Q: A single tryptophan stands among the tyrosines, acidic residues and greasy strand positions of this site. It belongs to a lipocalin-like domain-containing protein from Flavobacterium, the target for a 63-residue minibinder.

Target sequence: MKHKFLALGLAGLFMTSCSSDDDNSNNVNMSLLTTKKWYYVSDRVNGETIPYEDHETCGKDYVEFTTTGTVSHVDVWNCNGNTPETETIPGTYNVTGKNIVINMAGFTLGANVKRLTSETLVLESQYDYDEDGTPETVTQTYTSQP

Starting binder: MTYQEIAEEIIRVGSNYIRTGEGTAEELREDLKEIAKKNRPSGLSEIALKKLSQELVEAFKAQ

The two are predicted to dock like this:
């Protein structure tokens, strides 16, 4: 192996791999998605940002994705003093390009991954948010920071 | 209330509308909305419950 060229090859590989024309913008970074708890932050719908306010004082709600295609919604629905009472709702998910399909408790949610960084996940989906019979586009923001 | 408990109540109410055929789709939608609103579901479970409710309304309308 050309070890002196490893540094140059890494620079060349870096230029090839890090070219913005060559980027991975059409694919979800699975190592970011699957290595974090994604805590709910806010929804955006009809131009309005609505903070997620249903976290309990004893613990926060989050979603978590695994490398084996499972997803978990963890809901802290009550505090008994400082002791969280939780429910974990299991599901499965599949990613194609920038689209994610989540199957959970017999229901399917299709979403587009609009942003994924080490700290932020943004999903966009369509559902009847205000329950008036007509679906809206809803953008949900999550953070990996508890 | 847990997601499971909320979902069971939504299914019970929606199934009763479907079984009897009585009422309107708008009445069903409002009843299911109140169950969710009263019980304050979280995050993905909130979305799942809203999609469940929509499916029940559509099933009621389809009879």
């Amino acid at each position: 192996m050309k070890h002196k060229f490893l540094a140059l090859g890494l620079a060349g590989l870096f230029m090839t791999s890090c070219s913005s024309d060559d980027d991975n913008s059409n694919n979800v970074n699975m190592s970011l998605l699957t290595t974090k708890k994604w805590y709910y932050v806010s929804d955006r719908v009809n131009g309005e940002t609505i903070p997620y306010e249903d976290h309990e004082t004893c613990g926060k709600d989050y979603v978590e994705f695994t490398t084996t295609g499972t997803v978990s919604h963890v809901d802290v629905w009550n505090c008994n003093g400082n002791t969280p009472e939780t429910e974990t709702i299991p599901g499965t998910y599949n990613v194609t390009g920038k689209n994610i399909v989540i199957n959970m408790a017999g229901f399917t949610l299709g979403a587009n991954v609009k942003r994924l960084t080490s700290e932020t996940l943004v999903l966009e989906s369509q559902y009847d948010y205000d329950e008036d019979g007509t679906p809206e586009t809803v953008t949900q923001t999550y953070t990996s920071q508890p | 209330m847990t997601y499971q408990e909320i979902a069971e109540e939504i299914i019970r109410v929606g199934s009763n509308y479907i079984r009897t055929g009585e009422g309107t789709a708008e009445e069903l939608r409002e009843d299911l909305k109140e169950i969710a609103k009263k019980n304050r579901p979280s995050g993905l479970s909130e979305i799942a419950l809203k999609k469940l409710s929509q499916e029940l309304v559509e099933a009621f309308k389809a009879q």

What kind of evidence is there for each substitution?

A: Every structure and binding effect here is computed, and none is measured. Each mutant is built on the incumbent, the best design so far, and compared with it.

Q: What does Thr2Arg do, in the loop at the binder's N-terminus?

A: It comes out ahead in the prediction and becomes the incumbent. The starting design has no reliable placement on the target, whereas Arg2 lies against the target's Trp77 and Glu87. A long, positive side chain plausibly suits an aromatic ring with an acid beside it.

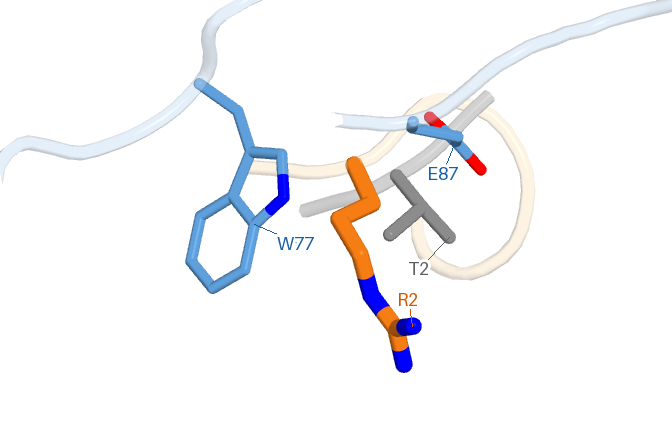
Thr2Arg beside the target's Trp77 and Glu87, with the old side chain gray, the new one orange and target residues blue. Throughout, dashed lines are the polar contacts of just the one model drawn; the text follows the consensus of the predictions, so the two can differ.

Q: And Leu44Ile, in the binder's third helix?

A: It is predicted to destabilize the complex, so leucine stays. Leu44 rests on the target's Val63, His73 and Met104 and makes a backbone hydrogen bond to its Tyr40. With isoleucine, the binder's position becomes uncertain. Branching next to the backbone may fit this hydrophobic patch, or the helix, poorly.

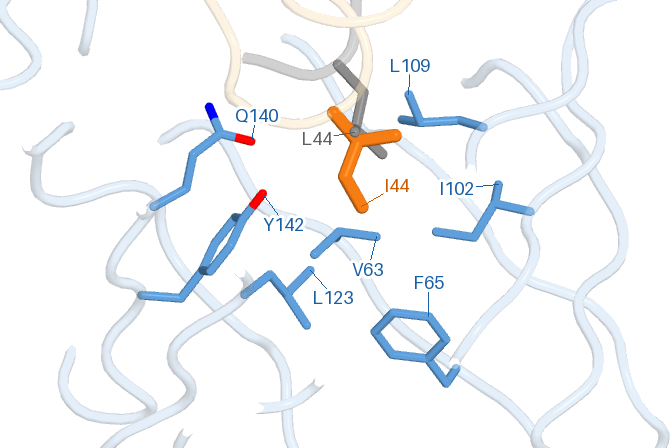
Leu44Ile with target residues including Val63, Ile102, Leu109 and Tyr142.

Q: How does Tyr3Asn fare, in the first helix?

A: It falls far behind in the prediction and is dropped. Tyr3 covers the target's Ile89 and Ala105, with a backbone hydrogen bond to its Glu87, and the mutant has no dependable pose. Small, polar asparagine probably cannot replace the ring on that nonpolar surface.

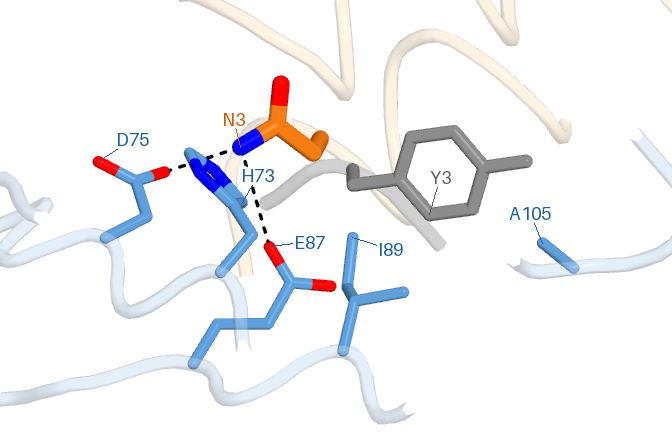
Tyr3Asn with the target's His73, Asp75, Glu87, Ile89 and Ala105.

Q: What about the charge reversal Glu55Lys, in the third helix?

A: The prediction is essentially level, and the incumbent stands. Either side chain only grazes the target's Gly106, which may be why the charge matters little. The binder's Arg40 gains a contact with the target's Asp54, to no evident benefit.

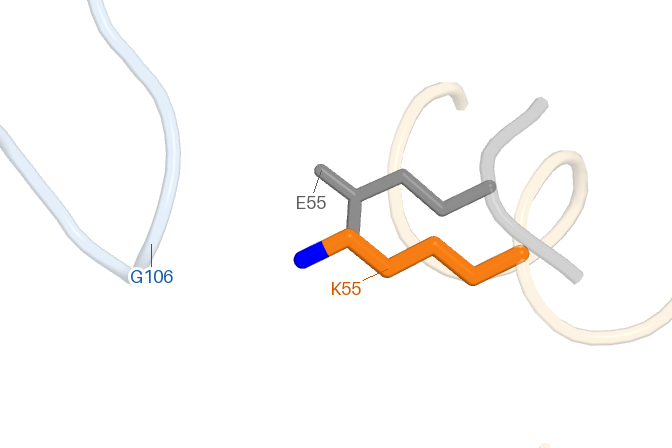
Glu55Lys near the target's Gly106.

Q: What happens with Leu44Phe?

A: It comes out about even in the prediction, so Leu44 remains. Phenylalanine keeps the backbone bond to the target's Tyr40 and the packing on Val63, His73 and Met104, and also reaches Ile102. The patch seems to accept a larger hydrophobe that, like leucine, branches farther from the backbone than isoleucine does.

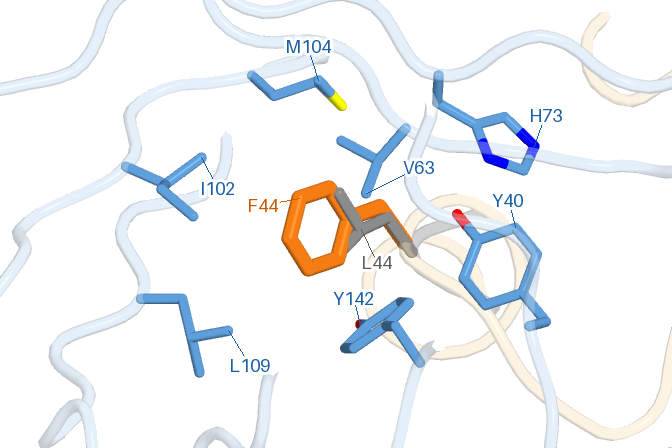
Leu44Phe with target residues including Tyr40, Val63, His73, Ile102 and Met104.

Q: And Ile47Tyr, a turn along that helix?

A: This mutant is predicted to stabilize the complex and takes over as incumbent. Both side chains touch the target's Phe107, Leu109 and Tyr127. The binder's Leu44 now also meets Phe107, while its Ser42 leaves the target's Tyr52 and its Lys50 leaves Tyr129 and Glu131. This exchange of contacts does not clearly explain the gain.

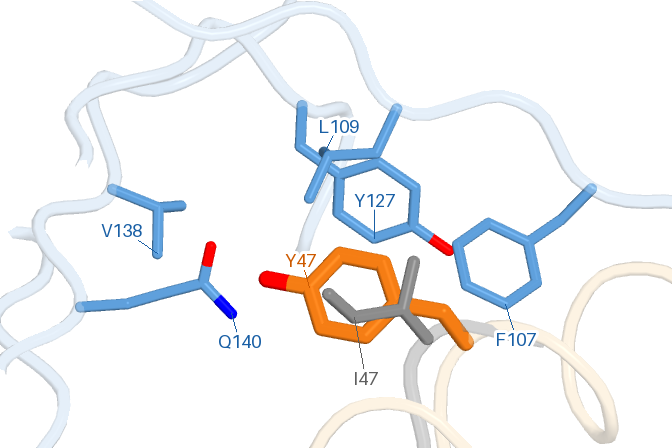
Ile47Tyr with target residues including Phe107, Leu109 and Tyr127.

Q: What does Ala36Ile do, in the second helix?

A: It is predicted to destabilize the complex greatly and is set aside. Ala36 has no lasting contact with the target, yet the mutant cannot be placed with confidence. The contacts offer no explanation, though the extra bulk might disturb the binder's own packing in this sequence.

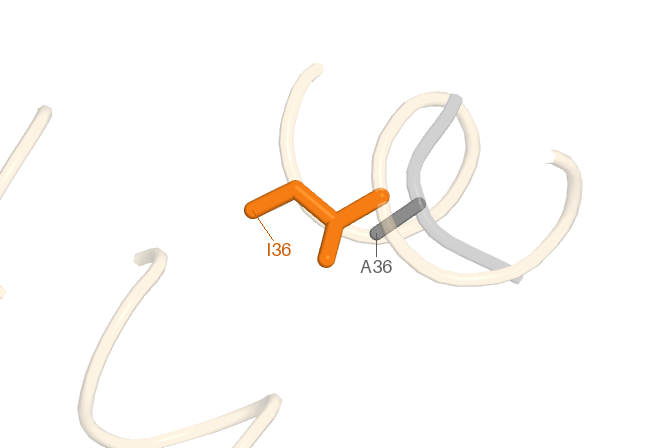
Ala36Ile laid onto the earlier design's pose, with no target residue close enough to draw.

Q: And Ala48Leu, in the third helix?

A: It comes out far ahead in the prediction and is the new incumbent. Alanine touches only the target's Phe107, while leucine reaches Ile89, Met104, Ala105, Phe107 and Leu109, apparently filling a hydrophobic hollow that a methyl group leaves open.

The pose shifts too. The binder's Arg40 gains a backbone hydrogen bond to the target's Tyr52 and contact with Asp54, and its Ser42 meets the target's Tyr40. Binder residues 44 and 47 let go of Phe107, and Leu44 loses its backbone bond to Tyr40.

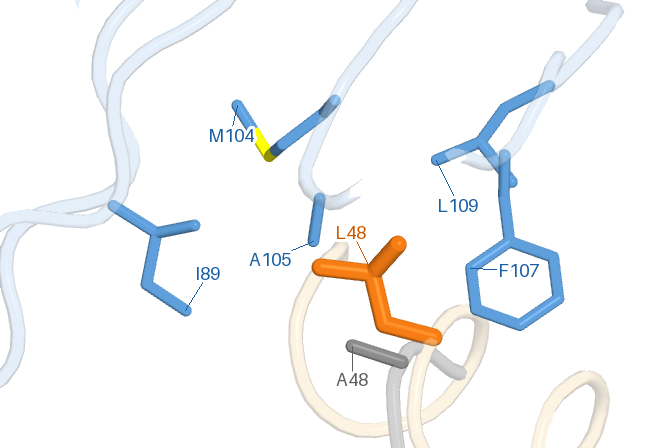
Ala48Leu with the target's Ile89, Met104, Ala105, Phe107 and Leu109.

Q: How does Lys33Arg do, in the second helix?

A: The prediction puts it behind, and lysine is kept. Lys33 lies against the target's Glu131. Arginine keeps that contact and adds a salt bridge, and the binder's Lys50 gains one to the same glutamate. The contacts do not account for the loss, but they show that extra ion pairs need not improve a design.

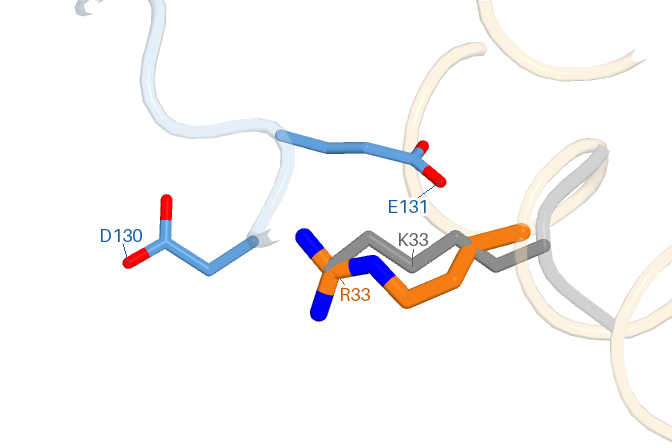
Lys33Arg with the target's Asp130 and Glu131.

Q: What about Gly43Gln, in the loop before the third helix?

A: It lands far behind in the prediction, so glycine stays. Gly43 makes a backbone hydrogen bond to the target's Gln140, whereas glutamine leans on Tyr52 in a shifted pose. The binder's Arg40 loses the target's Tyr52 and Asp54, and its Ser42 loses Tyr40. The loop probably needs glycine's small size or backbone freedom to sit properly.

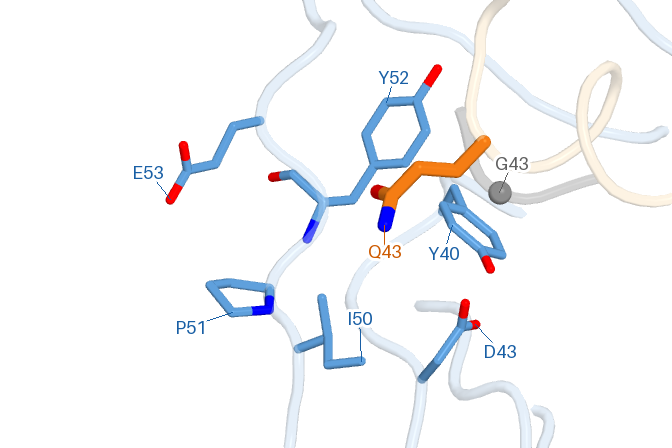
Gly43Gln, with the old binder laid onto the new pose, near target residues including Tyr40, Asp43 and Tyr52.

Q: What comes of Lys33Met+Ser53Ala+Glu55Tyr, across the second and third helices?

A: Together they are predicted to destabilize the complex severely, and none is kept. Beforehand, Lys33 rests on the target's Glu131, Ser53 brushes it, and Glu55 brushes Phe107. None of the replacements holds a steady contact. The binder moves, its Arg40 loses the target's Tyr52 and Asp54, and its Ser42 trades Tyr40 for Asp54. Removing a positive charge beside an acidic loop may contribute, but no single substitution can be blamed.

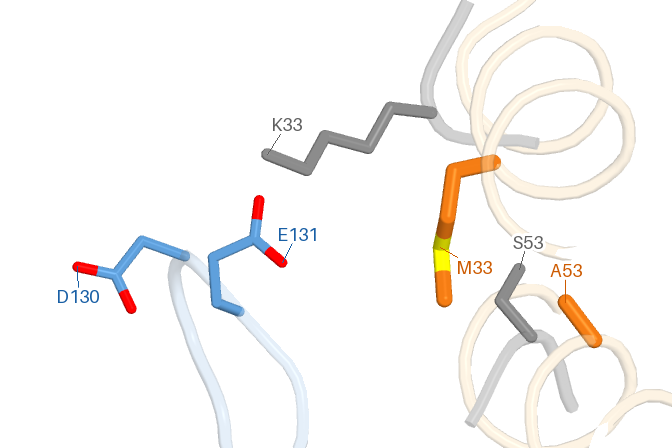
Lys33Met and Ser53Ala with the target's Asp130 and Glu131.

Q: And Lys50Arg, in the third helix?

A: This one trails far behind in the prediction, leaving the incumbent in place. Lys50 lies along the target's Tyr127, Tyr129 and Glu131 and hydrogen bonds to the backbone of Tyr129. Arginine keeps both tyrosines and that bond, and swaps the packing on Glu131 for a salt bridge. Its broader tip may fit less well, but so small a change in contacts hardly explains so large a drop.

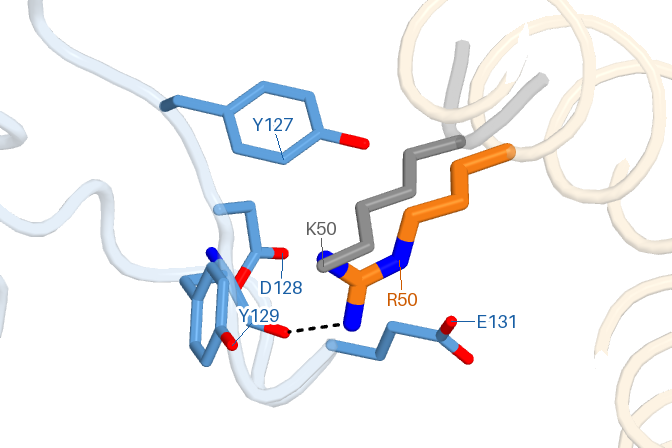
Lys50Arg with the target's Tyr127, Asp128, Tyr129 and Glu131.

Q: How does Gln4Tyr+Ala36Ile+Tyr47Val fare, with one substitution in each helix?

A: It comes out ahead in the prediction, and all three pass into the new incumbent. Tyr4 rests on the target's Glu87, where Gln4 makes a backbone hydrogen bond. Ile36 just reaches Glu131, while alanine has no steady partner. Val47 keeps the target's Leu109 and Tyr127 but gives up tyrosine's contact with Ser125 and its hydrogen bond to the Gly110 backbone. The binder's Arg40 also gains a salt bridge to the target's Asp54.

The credit cannot be divided. Ala36Ile alone falls far behind on an earlier incumbent, so its effect may depend on the surrounding sequence.

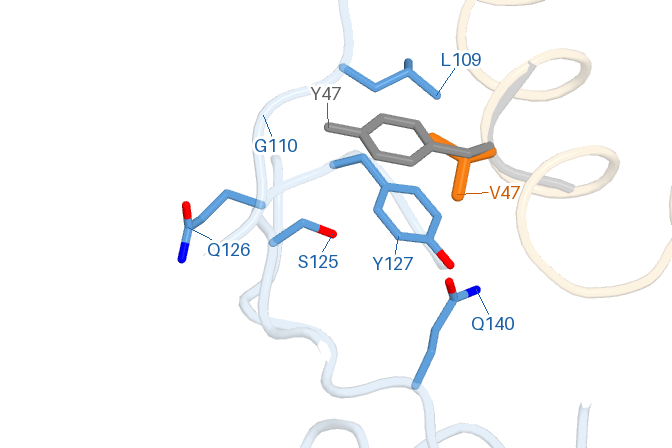
Tyr47Val with target residues including Leu109, Gly110, Ser125 and Tyr127.

Q: What does Leu32Gln do, in the second helix?

A: It is predicted to destabilize the complex, and leucine stays. Both residues only skim the target's Glu131, but other contacts suffer. The binder's Lys33 loses a hydrogen bond to the backbone of the target's Asp130, and its Glu46 loses a hydrogen bond to Tyr127 and contact with Tyr129. Leu32 may help hold the binder's helices in position.

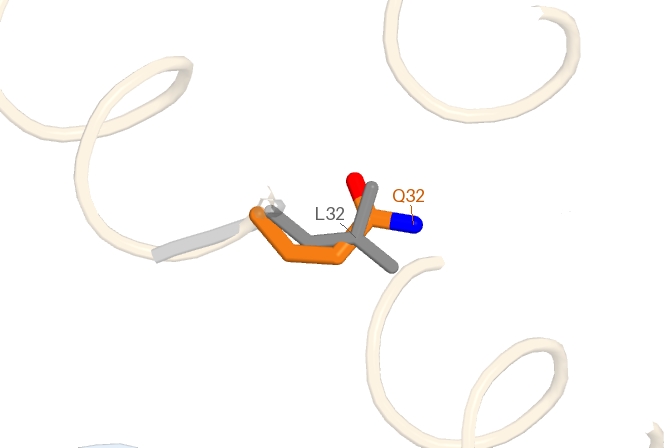
Leu32Gln, with no target residue near enough to draw.

Q: And Glu46Trp, in the third helix?

A: It comes out behind in the prediction and is not adopted. Glu46 sits near the like charge of the target's Asp43, but hydrogen bonds to Tyr127 and Gln140 and touches Tyr129. Tryptophan lies on both tyrosines without those bonds. The binder's Arg29 loses the target's Asp132, and its Lys50 loses Tyr127 while gaining a salt bridge to Glu131. The hydrogen bonds seem to be worth more than relief from the repulsion.

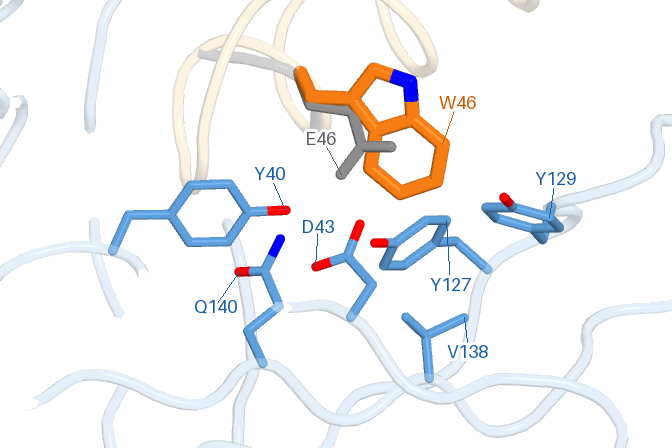
Glu46Trp with target residues including Asp43, Tyr127, Tyr129 and Gln140.

Q: What about Gly43Tyr?

A: A large destabilization of the complex is predicted, so Gly43 remains. Tyrosine touches the target's Asp43, Tyr127, Val138 and Gln140 but lacks glycine's backbone bond to Gln140. The binder's Ser42 and Ser45 gain hydrogen bonds to the target's His73. However, its Arg40 loses the bond to Tyr52, its Lys33 loses the bond to Asp130, and its Arg29 leaves Asp132. As with glutamine, a side chain here appears to unseat contacts elsewhere.

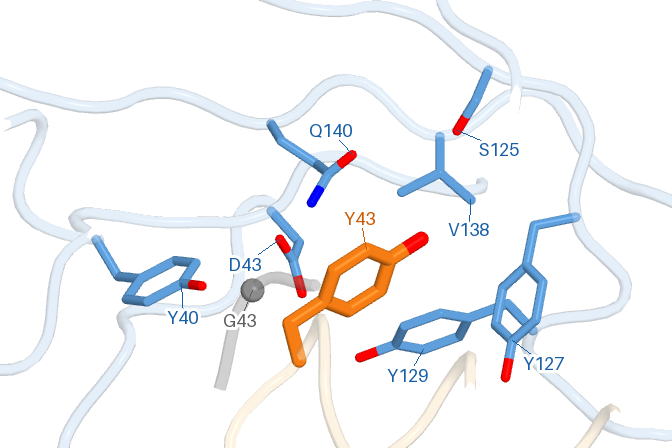
Gly43Tyr with target residues including Asp43, Tyr127, Val138 and Gln140.

Q: Which design is best overall?

A: The one carrying Thr2Arg+Gln4Tyr+Ala36Ile+Ile47Val+Ala48Leu. It comes out far ahead of the start in the prediction, with a confidently modelled interface.

Final binder: MRYYEIAEEIIRVGSNYIRTGEGTAEELREDLKEIIKKNRPSGLSEVLLKKLSQELVEAFKAQ

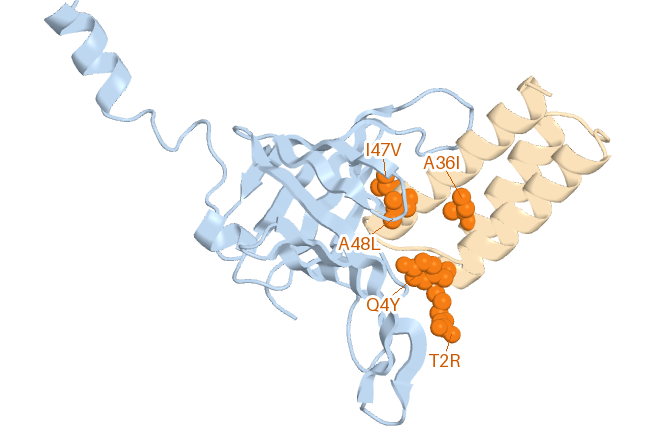
The whole final complex, with the target pale blue, the binder pale orange and side chains that differ from the start as orange spheres.

Q: What does this target want from a binder?

A: The predictions favor a hydrophobic face on the binder's third helix. Leu48 fills the target's patch around Met104, Phe107 and Leu109, and leucine or phenylalanine at 44 covers His73 and Met104. Position 47, against the target's Leu109 and Tyr127, can hold tyrosine or, alongside other changes, valine. At the N-terminus, they favor Arg2 against the target's Trp77 and Glu87, and Tyr3 over its Ile89 and Ala105.

Around that face, they favor Gly43 and Glu46 for hydrogen bonds to the target's Gln140, and lysines at 33 and 50 along its acidic Asp128 to Asp132 loop. The binder's Arg29 and Arg40 pair with the target's Asp128 and Asp54, though neither is varied.

They disfavor a bulky side chain at binder position 43, isoleucine at 44, asparagine at 3, glutamine at 32, tryptophan at 46, and arginine in place of either lysine, even when it adds a salt bridge.